Fitting a minibinder to leucine-rich repeat-containing protein 27

A surface that mixes oily and charged groups poses a difficult problem for a binder, which must cover the hydrocarbon while compensating any polar group that it deprives of water. The site on leucine-rich repeat-containing protein 27 from Cyprinoidei was of this kind, with aromatic and aliphatic side chains lying among acids and bases on its strands and helices.

The target sequence was: MLQLNMSELHLSLDYELEERAERGASADMLCMSKRALKNISASVLNMTHLKSLYLEGNEISSLPERFFSNLSSLVWLDVRNNRLTGLPAAIGQHRCLKTLLLEGNPISALPPELGHVITLKALSLRKCPLMFPPQDVVGRGLPAILHYLRASQLGEEFPVVEKLRLSELDQCEEDEPEIRRFQELRRRMIQMERAELGSDGDGGTRTPSIRSCRTGSHHET

The starting minibinder, 65 residues long, was: MIVEIDIEELERQLKQAEKDFEDLMENSKLSIDDPAYYELYDELRDEVFLLEALIAVAKRAEAAQ

Predicted starting complex, target first:
Amino acid sequence: MLQLNMSELHLSLDYELEERAERGASADMLCMSKRALKNISASVLNMTHLKSLYLEGNEISSLPERFFSNLSSLVWLDVRNNRLTGLPAAIGQHRCLKTLLLEGNPISALPPELGHVITLKALSLRKCPLMFPPQDVVGRGLPAILHYLRASQLGEEFPVVEKLRLSELDQCEEDEPEIRRFQELRRRMIQMERAELGSDGDGGTRTPSIRSCRTGSHHET
Amino acid sequence: MIVEIDIEELERQLKQAEKDFEDLMENSKLSIDDPAYYELYDELRDEVFLLEALIAVAKRAEAAQ
Repeated sequence: MLQLNMSELHLSLDYELEERAERGASADMLCMSKRALKNISASVLNMTHLKSLYLEGNEISSLPERFFSNLSSLVWLDVRNNRLTGLPAAIGQHRCLKTLLLEGNPISALPPELGHVITLKALSLRKCPLMFPPQDVVGRGLPAILHYLRASQLGEEFPVVEKLRLSELDQCEEDEPEIRRFQELRRRMIQMERAELGSDGDGGTRTPSIRSCRTGSHHET
Repeated sequence: MIVEIDIEELERQLKQAEKDFEDLMENSKLSIDDPAYYELYDELRDEVFLLEALIAVAKRAEAAQ
């Protein structure tokens, strides 16, 4: 058991949290949201171990050519509310990406190569002015989008109705057991947050969830 | 005021939080249009960061004694 002065603990903790927020804090996660970034630096591209990258609310106009090949372990990519006009075709070689948040970017076309990202489970396209795939395909959901993109790469005509059938939607049914696991995890986390033991874990979760990611940590915010 | 810190307990809490966060990240089947999903993700991420920082501070203080 270590005994500490509470005032000194608070000061040291605040300093540590601020320093970690500027550095990105975790070996597998980097948050640089709302930093007025126009480019992704070479130092970020060299973090080849990253699983999560938060870039929401910047001014990024393109992902570098080597973005997806360098960040080959990436599972979660949040680039919402940037200035992206498209995605590099190299995304099609990525083998780990599960979540891609593109909301609020001026993207008019998804690369056909995105259809090969079979790990993809979540794709946010809200507030994107998509013309390709067509909006009726986008409205049918992610499996229809990926099928359409693969078909377009094989030189097939864009079937006006690749037929929205339950069989095409059923290609995601294999994910139902994983959806149940996520719902169970979500239930556990909400229970821990609300009915937590009142122990150190609860005290740890009381720190505001936005202070370490959105704008960099500030004591006040 | 003096507070007592159990570093081993904090490390157990960190290990659990990291597991829960990793499970959510790698098995993200929930709709990203669900606000609760973002809130849970952000809260788990912040919990891991907070515990890591608290453990680092406590270990430095222990070494200084």

Every structure and outcome described here was a computed view of the interface, and none was measured in a laboratory. The binder began with a short strand that paired with the target's first strand, followed by two helices joined by a loop. Each trial made substitutions in the best binder so far, called the incumbent, and only a predicted improvement was carried forward.

Trial 1 made K29->R in the loop between the helices, where the lysine formed salt bridges with target D175 and E178 and lay against target I179 and F182. Afterward, the binder was predicted to hold the target about as tightly as the incumbent did. Arginine kept only E178 as a partner but added a backbone hydrogen bond to it, which may have offset the losses.

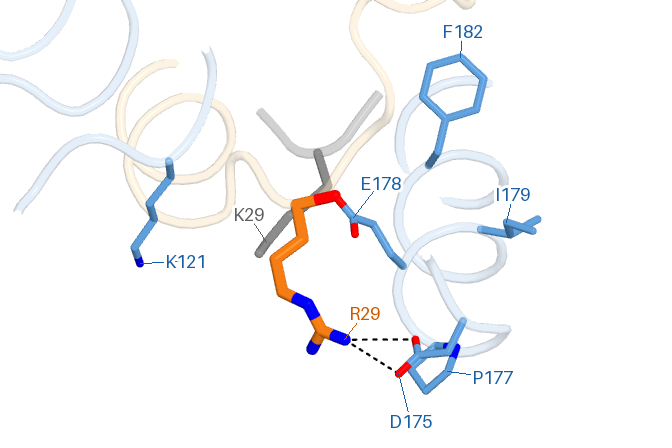
K29->R near target D175, E178, I179 and F182, with the old side chain gray, the new one orange and target residues blue. Only one of the repeated predictions is pictured each time, with dashes for its possible hydrogen bonds; a bond that most other predictions lack is treated as absent in the text.

Trial 2 made D6->N just beyond the binder's strand, where the aspartate rested on target M1. The modelled complex was likely no tighter or looser than the incumbent's. Asparagine kept that contact in a shifted pose, suggesting that it did not depend on a negative charge.

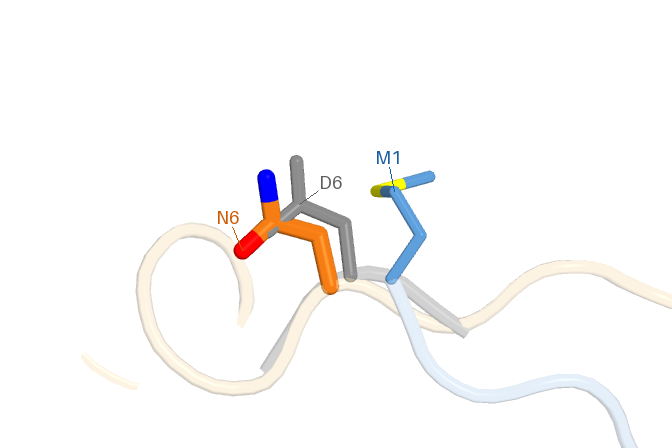
D6->N beside target M1.

Trial 3 combined S28->A, A58->R and R60->Y. The loop serine touched target F182, while in the second helix A58 grazed target L2 and R60 paired with target E16. The substitutions rendered the binder less sticky in the prediction. No reliable pose emerged, so the removal of the E16 salt bridge was only one possible cause.

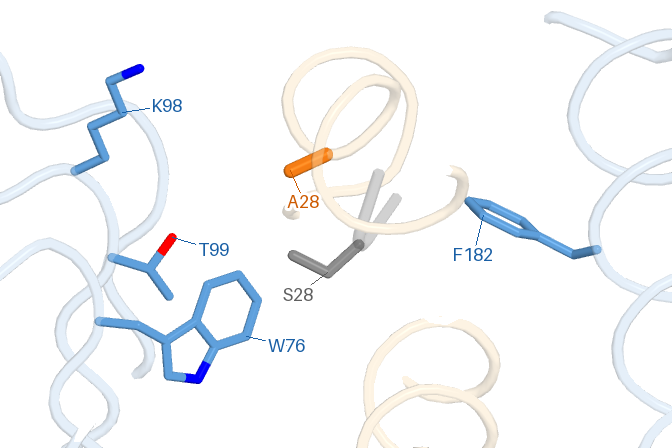
S28->A with target W76, K98, T99 and F182.

Trial 4 made D33->Q at a loop position that only brushed target R126. This moved predicted binding essentially nowhere. Glutamine touched R126 just as lightly, so the aspartate's charge probably contributed little in this arrangement.

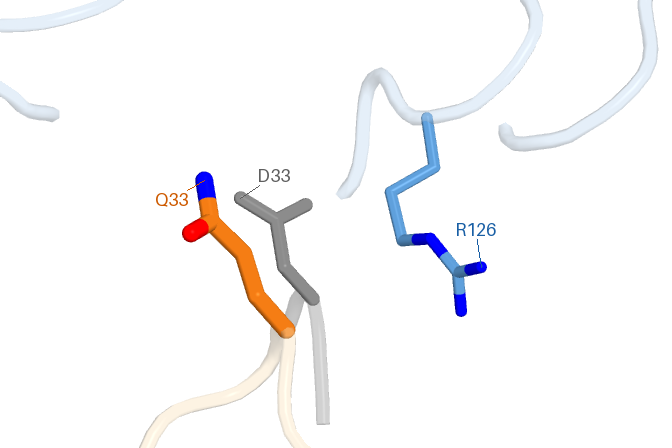
D33->Q beside target R126.

Trial 5 made M25->K in the first helix, where methionine had only glancing contact with target S52, V75 and K98. With lysine, the modelled binder appeared to bind far more tightly, and it became the incumbent. K25 formed a hydrogen bond to target Y54 and lay against target W76. Lysine plausibly suited this aromatic patch because its methylene chain can cover a ring while its amine donates a hydrogen bond. The pose also shifted, bringing binder Y41 against target D78 and R80 and binder R45 against target C31, so the gain may have extended well beyond one side chain.

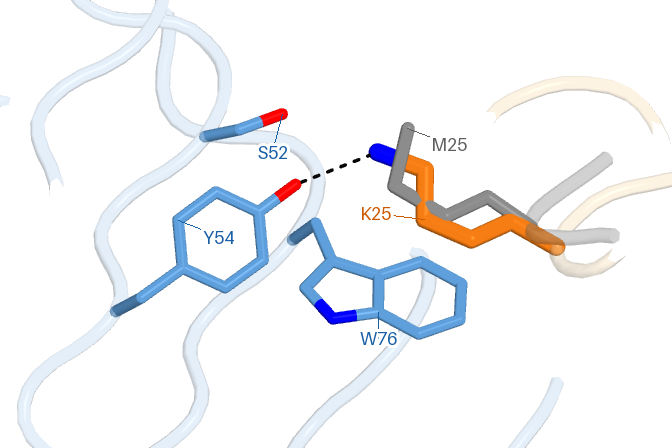
M25->K with target S52, Y54 and W76.

Trial 6 made E43->Q at a position in the second helix with no persistent target contact. The computed verdict was neutral for binding. Although the pose moved, glutamine found no partner either, which was consistent with the lack of effect.

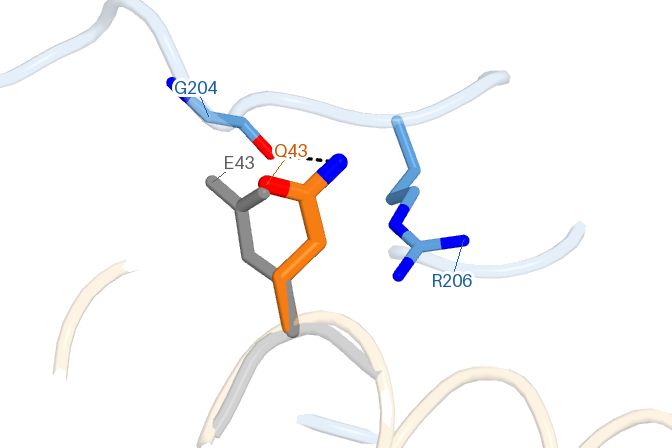
E43->Q with target G204 and R206.

Trial 7 combined R12->E, K29->E and D42->N. Neither R12 in the first helix nor, by now, K29 had a steady partner, whereas D42 in the second helix formed a salt bridge with target R80 and sat near the like charge of target E56. The variant was predicted to hold the target far more loosely than the incumbent did. It could not be placed with confidence. Neutralizing D42 may have been costly, but the two charge reversals could also have contributed.

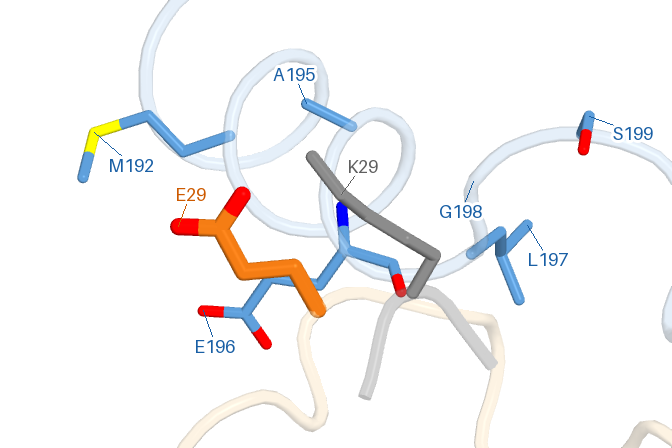
K29->E with target M192, A195, E196 and L197.

Trial 8 made D33->W, replacing an aspartate that now rested against target R126. The predicted complex was far looser than the incumbent's. Tryptophan merely skimmed target L123 and R126, and the binder shifted. Since glutamine had been tolerated here in the earlier pose, the bulk of the indole seemed a likelier cause than the loss of charge alone.

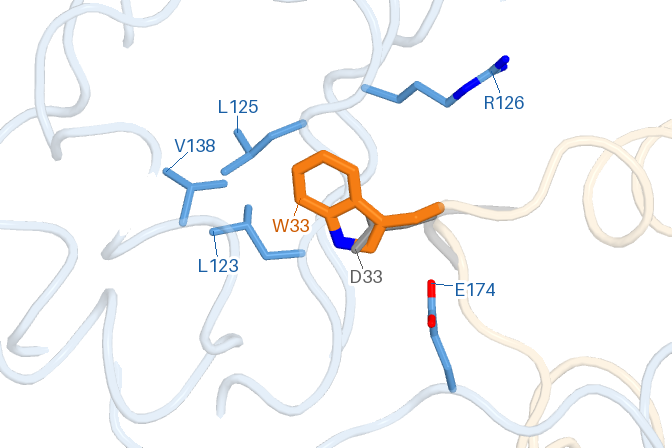
D33->W with target L123, L125 and R126.

Trial 9 combined S28->T, K29->P, Y38->W and D42->M. The two loop residues had no lasting contacts, while Y38 in the second helix leaned on target R80 and D42 paired with its charge. These changes left the binder far less sticky in the computation. No dependable pose was available to explain why. Both of those partners of R80 had been altered, and proline may also have constrained the loop.

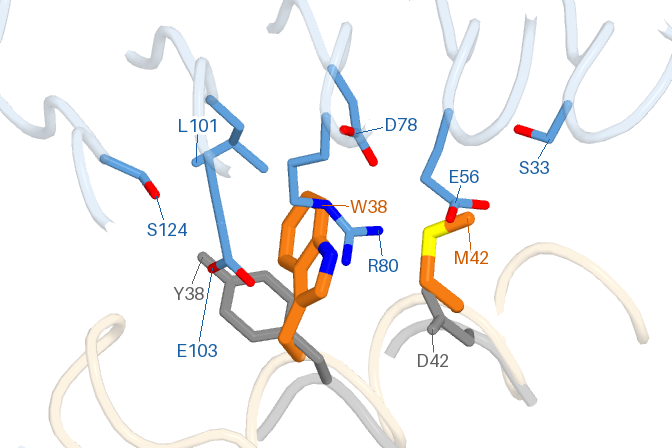
Y38->W and D42->M with target E56, D78, R80 and L101.

Trial 10 made I5->V in the strand, with Y41->F and F49->Y in the second helix. I5 touched target L2 and L4, and F49 touched target L17 and C31. Y41 lay among target Y54, W76, D78 and R80, with hydrogen bonds to W76 and D78. Together the substitutions pushed predicted binding sharply downward. Valine kept the backbone pairing but lost the packing against L2, and F41 retained only its contacts with the two aromatic residues. Y49 gained target M29 and a hydrogen bond to the C31 backbone, while binder R45 lost a salt bridge to target E56. Removal of the Y41 hydroxyl was a plausible cause, though it was not tested alone.

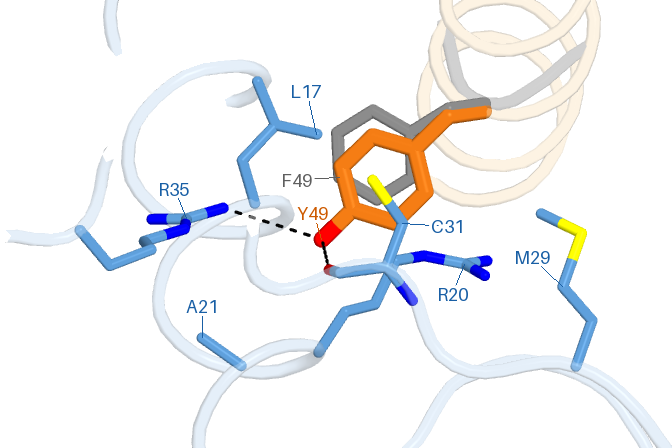
F49->Y with target L17, M29 and C31.

Trial 11 made S28->H at a loop serine that lacked a steady partner. With histidine, the modelled binder appeared to bind less tightly. The ring made no regular contact either, and although the pose shifted, the contacts did not explain the loss.

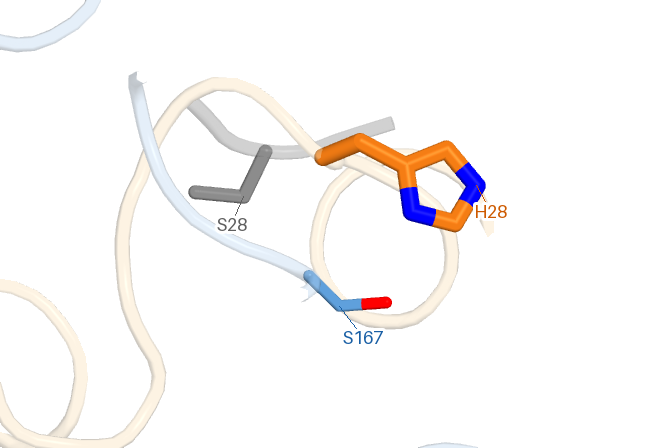
S28->H with target S167.

Trial 12 made D42->G alone, replacing the aspartate that lay near target E56 and paired with target R80. The computed verdict was strongly destabilizing for binding. Glycine had no stable contact with the target, and its flexibility may have weakened the helix. Asparagine and methionine at this position had also accompanied large losses, so the missing salt bridge was the simplest shared explanation.

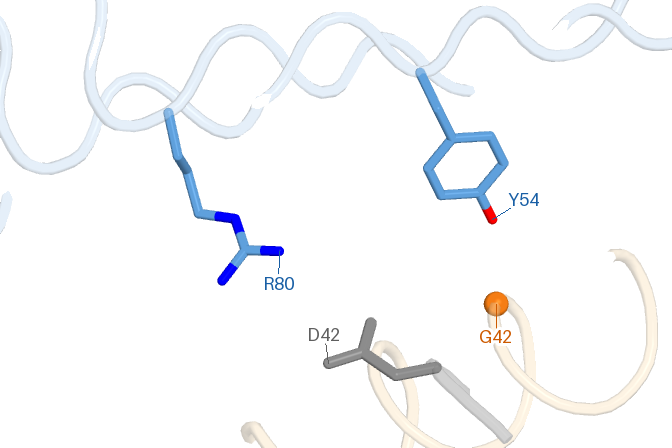
D42->G with target Y54 and R80.

Trial 13 combined K29->Q, S31->W, R45->M and F49->V. The two loop residues had no steady contacts, and F49 touched target L17 and C31. R45 lay against target C31 and Y54, hydrogen-bonded to target S33 and paired with target E56, despite the nearby positive charges of target K34 and R80. After these changes, the binder was expected to hold on far more loosely than the incumbent. W31 reached target I179 and F182, and Q29 made only faint contacts. M45 kept the packing but lost the polar bonds, V49 no longer reached L17, and binder E52 lost its salt bridge to target R20. Losses along the second helix apparently outweighed the gains around the loop.

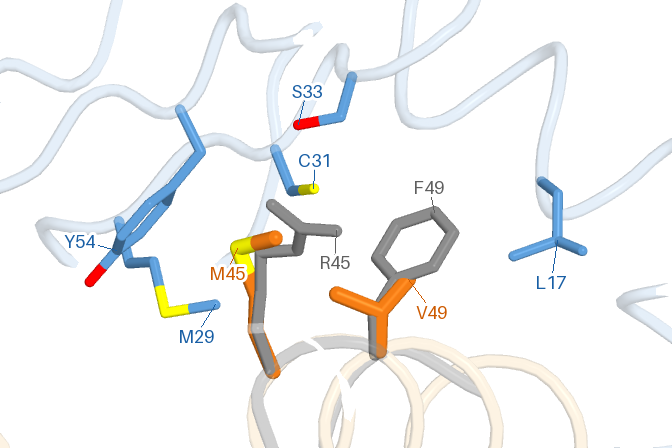
R45->M and F49->V with target L17, C31, S33 and Y54.

Trial 14 made K25->R at the lysine that hydrogen-bonded to target Y54 and lay on target W76. The modelled complex was likely looser than the incumbent's. Arginine preserved both contacts, but the pose shifted and the salt bridge from binder E52 to target R20 disappeared. The larger guanidinium group may have fitted only by displacing the binder, which suggested that shape mattered here as well as charge.

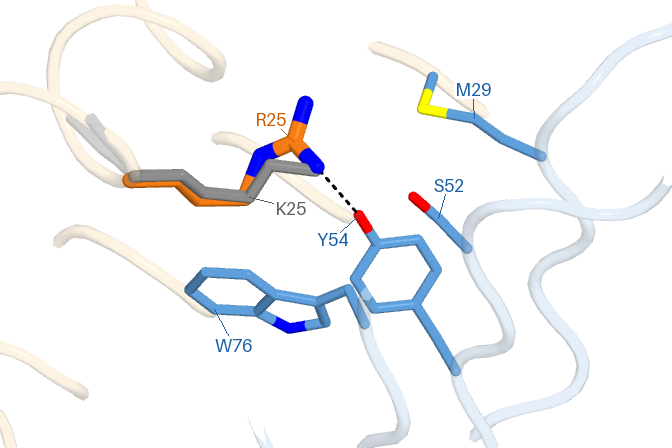
K25->R with target M29, S52, Y54 and W76.

Trial 15 combined K29->R, I32->V, Y38->I and L50->F. K29 in the loop and L50 in the second helix had no steady partners, I32 in the loop lay across target A122, L123 and S124, and Y38 leaned on target R80. The set rendered the binder stickier in the prediction, and all four substitutions entered the incumbent. V32 settled against target L101, A122 and S124, and its neighbour D33 gained a hydrogen bond to S124, though it also approached the like charge of target E103. R29 remained unengaged, while I38 and F50 made only light contacts. A better seated loop was a reasonable inference, but no single substitution could be credited.

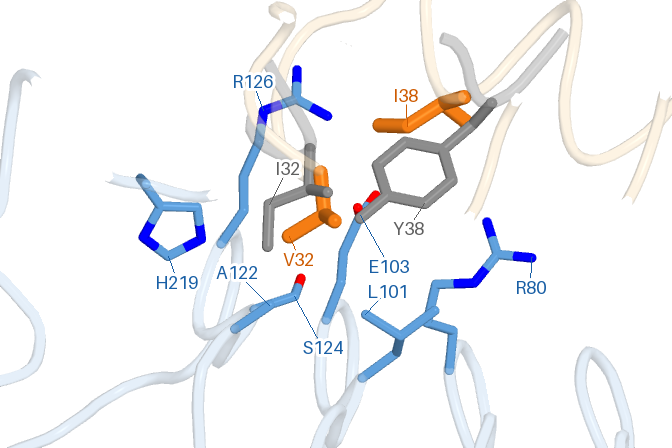
I32->V and Y38->I with target R80, L101, E103, A122 and S124.

Trial 16 made A58->R alone, late in the second helix, where alanine just reached target L2. This drove predicted binding steeply downward. Arginine made fuller contact with L2, and the pose moved. A long, charged side chain may have crowded this nonpolar spot beside the paired strands, and may likewise have contributed to the loss in trial 3.

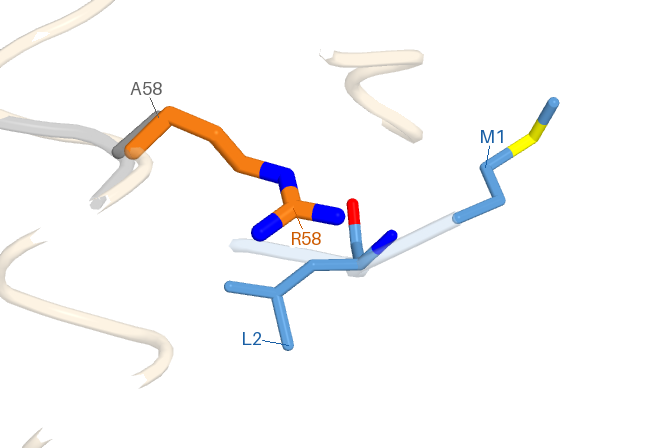
A58->R with target M1 and L2.

Trial 17 made E4->T in the strand, with A36->L and Y37->F early in the second helix. E4 brushed target M1, L2 and Q3, A36 had no regular partner, and Y37 grazed target W76. With these substitutions, the modelled binder appeared to bind more tightly, and it became the incumbent. T4 rested on M1, L36 reached target F182, Q183 and R186, and F37 lay against W76. In the shifted pose, binder Q13 also gained a hydrogen bond to target R211. Threonine tends to favor strands, and leucine and phenylalanine can bury nonpolar surface, so any of the three may have helped.

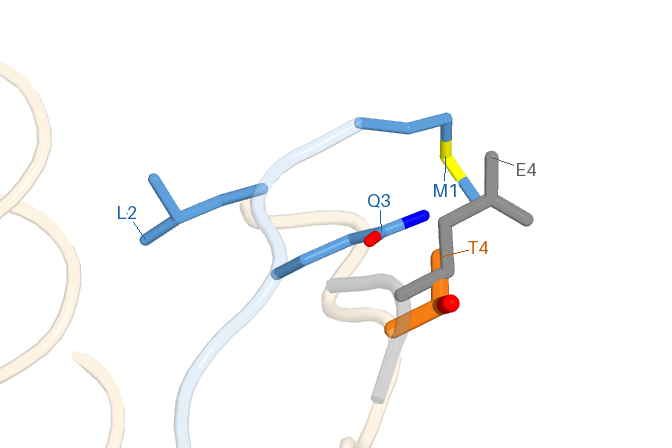
E4->T with target M1, L2 and Q3.

Trial 18 combined D6->N, L30->N and E39->D. D6 touched target M1, L30 in the loop lay on target F182 with a backbone hydrogen bond to target E178, and E39 in the second helix formed a salt bridge with target R186. The variant was predicted to hold the target more loosely than the incumbent did. N6 kept its contact, but N30 and D39 lost theirs. Because D6->N had earlier been neutral, the likelier causes were a polar amide replacing the leucine beside F182 and an acid too short to reach R186.

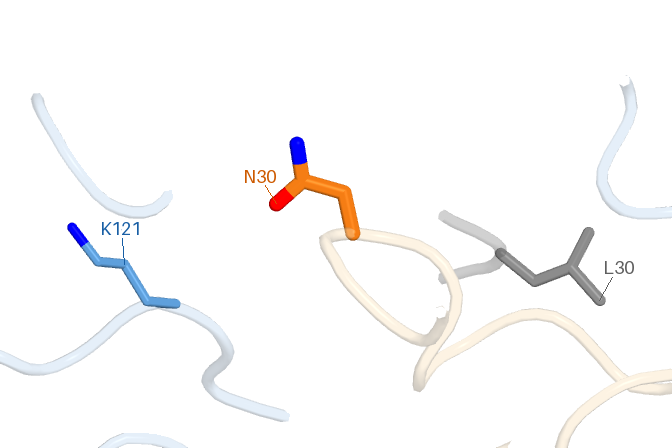
L30->N with target K121.

The best design overall came from trial 17 and was predicted to bind far better than the starting binder, with a confidently modelled interface. It carried E4->T, M25->K, K29->R, I32->V, A36->L, Y37->F, Y38->I and L50->F.

Its sequence was: MIVTIDIEELERQLKQAEKDFEDLKENSRLSVDDPLFIELYDELRDEVFFLEALIAVAKRAEAAQ

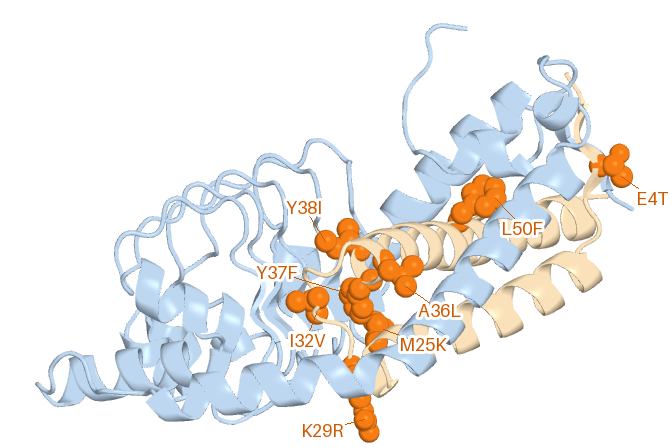
The whole final complex, with the target pale blue, the binder pale orange and the side chains that differ from the start as orange spheres.

The predictions favored a binder that paired its opening strand with the target's and offered nonpolar side chains at positions 1, 3 and 5 to target L2, L4 and M6. Around target Y54 and W76, they favored residues that could both pack and hydrogen-bond, namely tyrosine at 41 and lysine at 25, the only substitution shown to help alone. Nearby, they favored complementary charges, with binder D42 facing target R80 and binder R45 facing target E56 and D78. In the best design, binder L30, L36 and L40 covered target F182, binder V32 met target L101 and A122, and binder F37, F49 and F50 lay against target W76, C31 and L13, respectively. Salt bridges from binder E39, E52 and R60 to target R186, R20 and E16 extended the interface, although their separate contributions were not established.

The predictions disfavored removing the acid at binder position 42, exchanging lysine for arginine at 25, and placing bulky residues at 28, 33 or 58, even though those positions had seemed only lightly engaged, if at all. They also disfavored combinations that stripped the polar groups from Y41 or R45, or that made L30 polar while shortening E39. Added nonpolar contact was favored when it left these hydrogen bonds and salt bridges in place.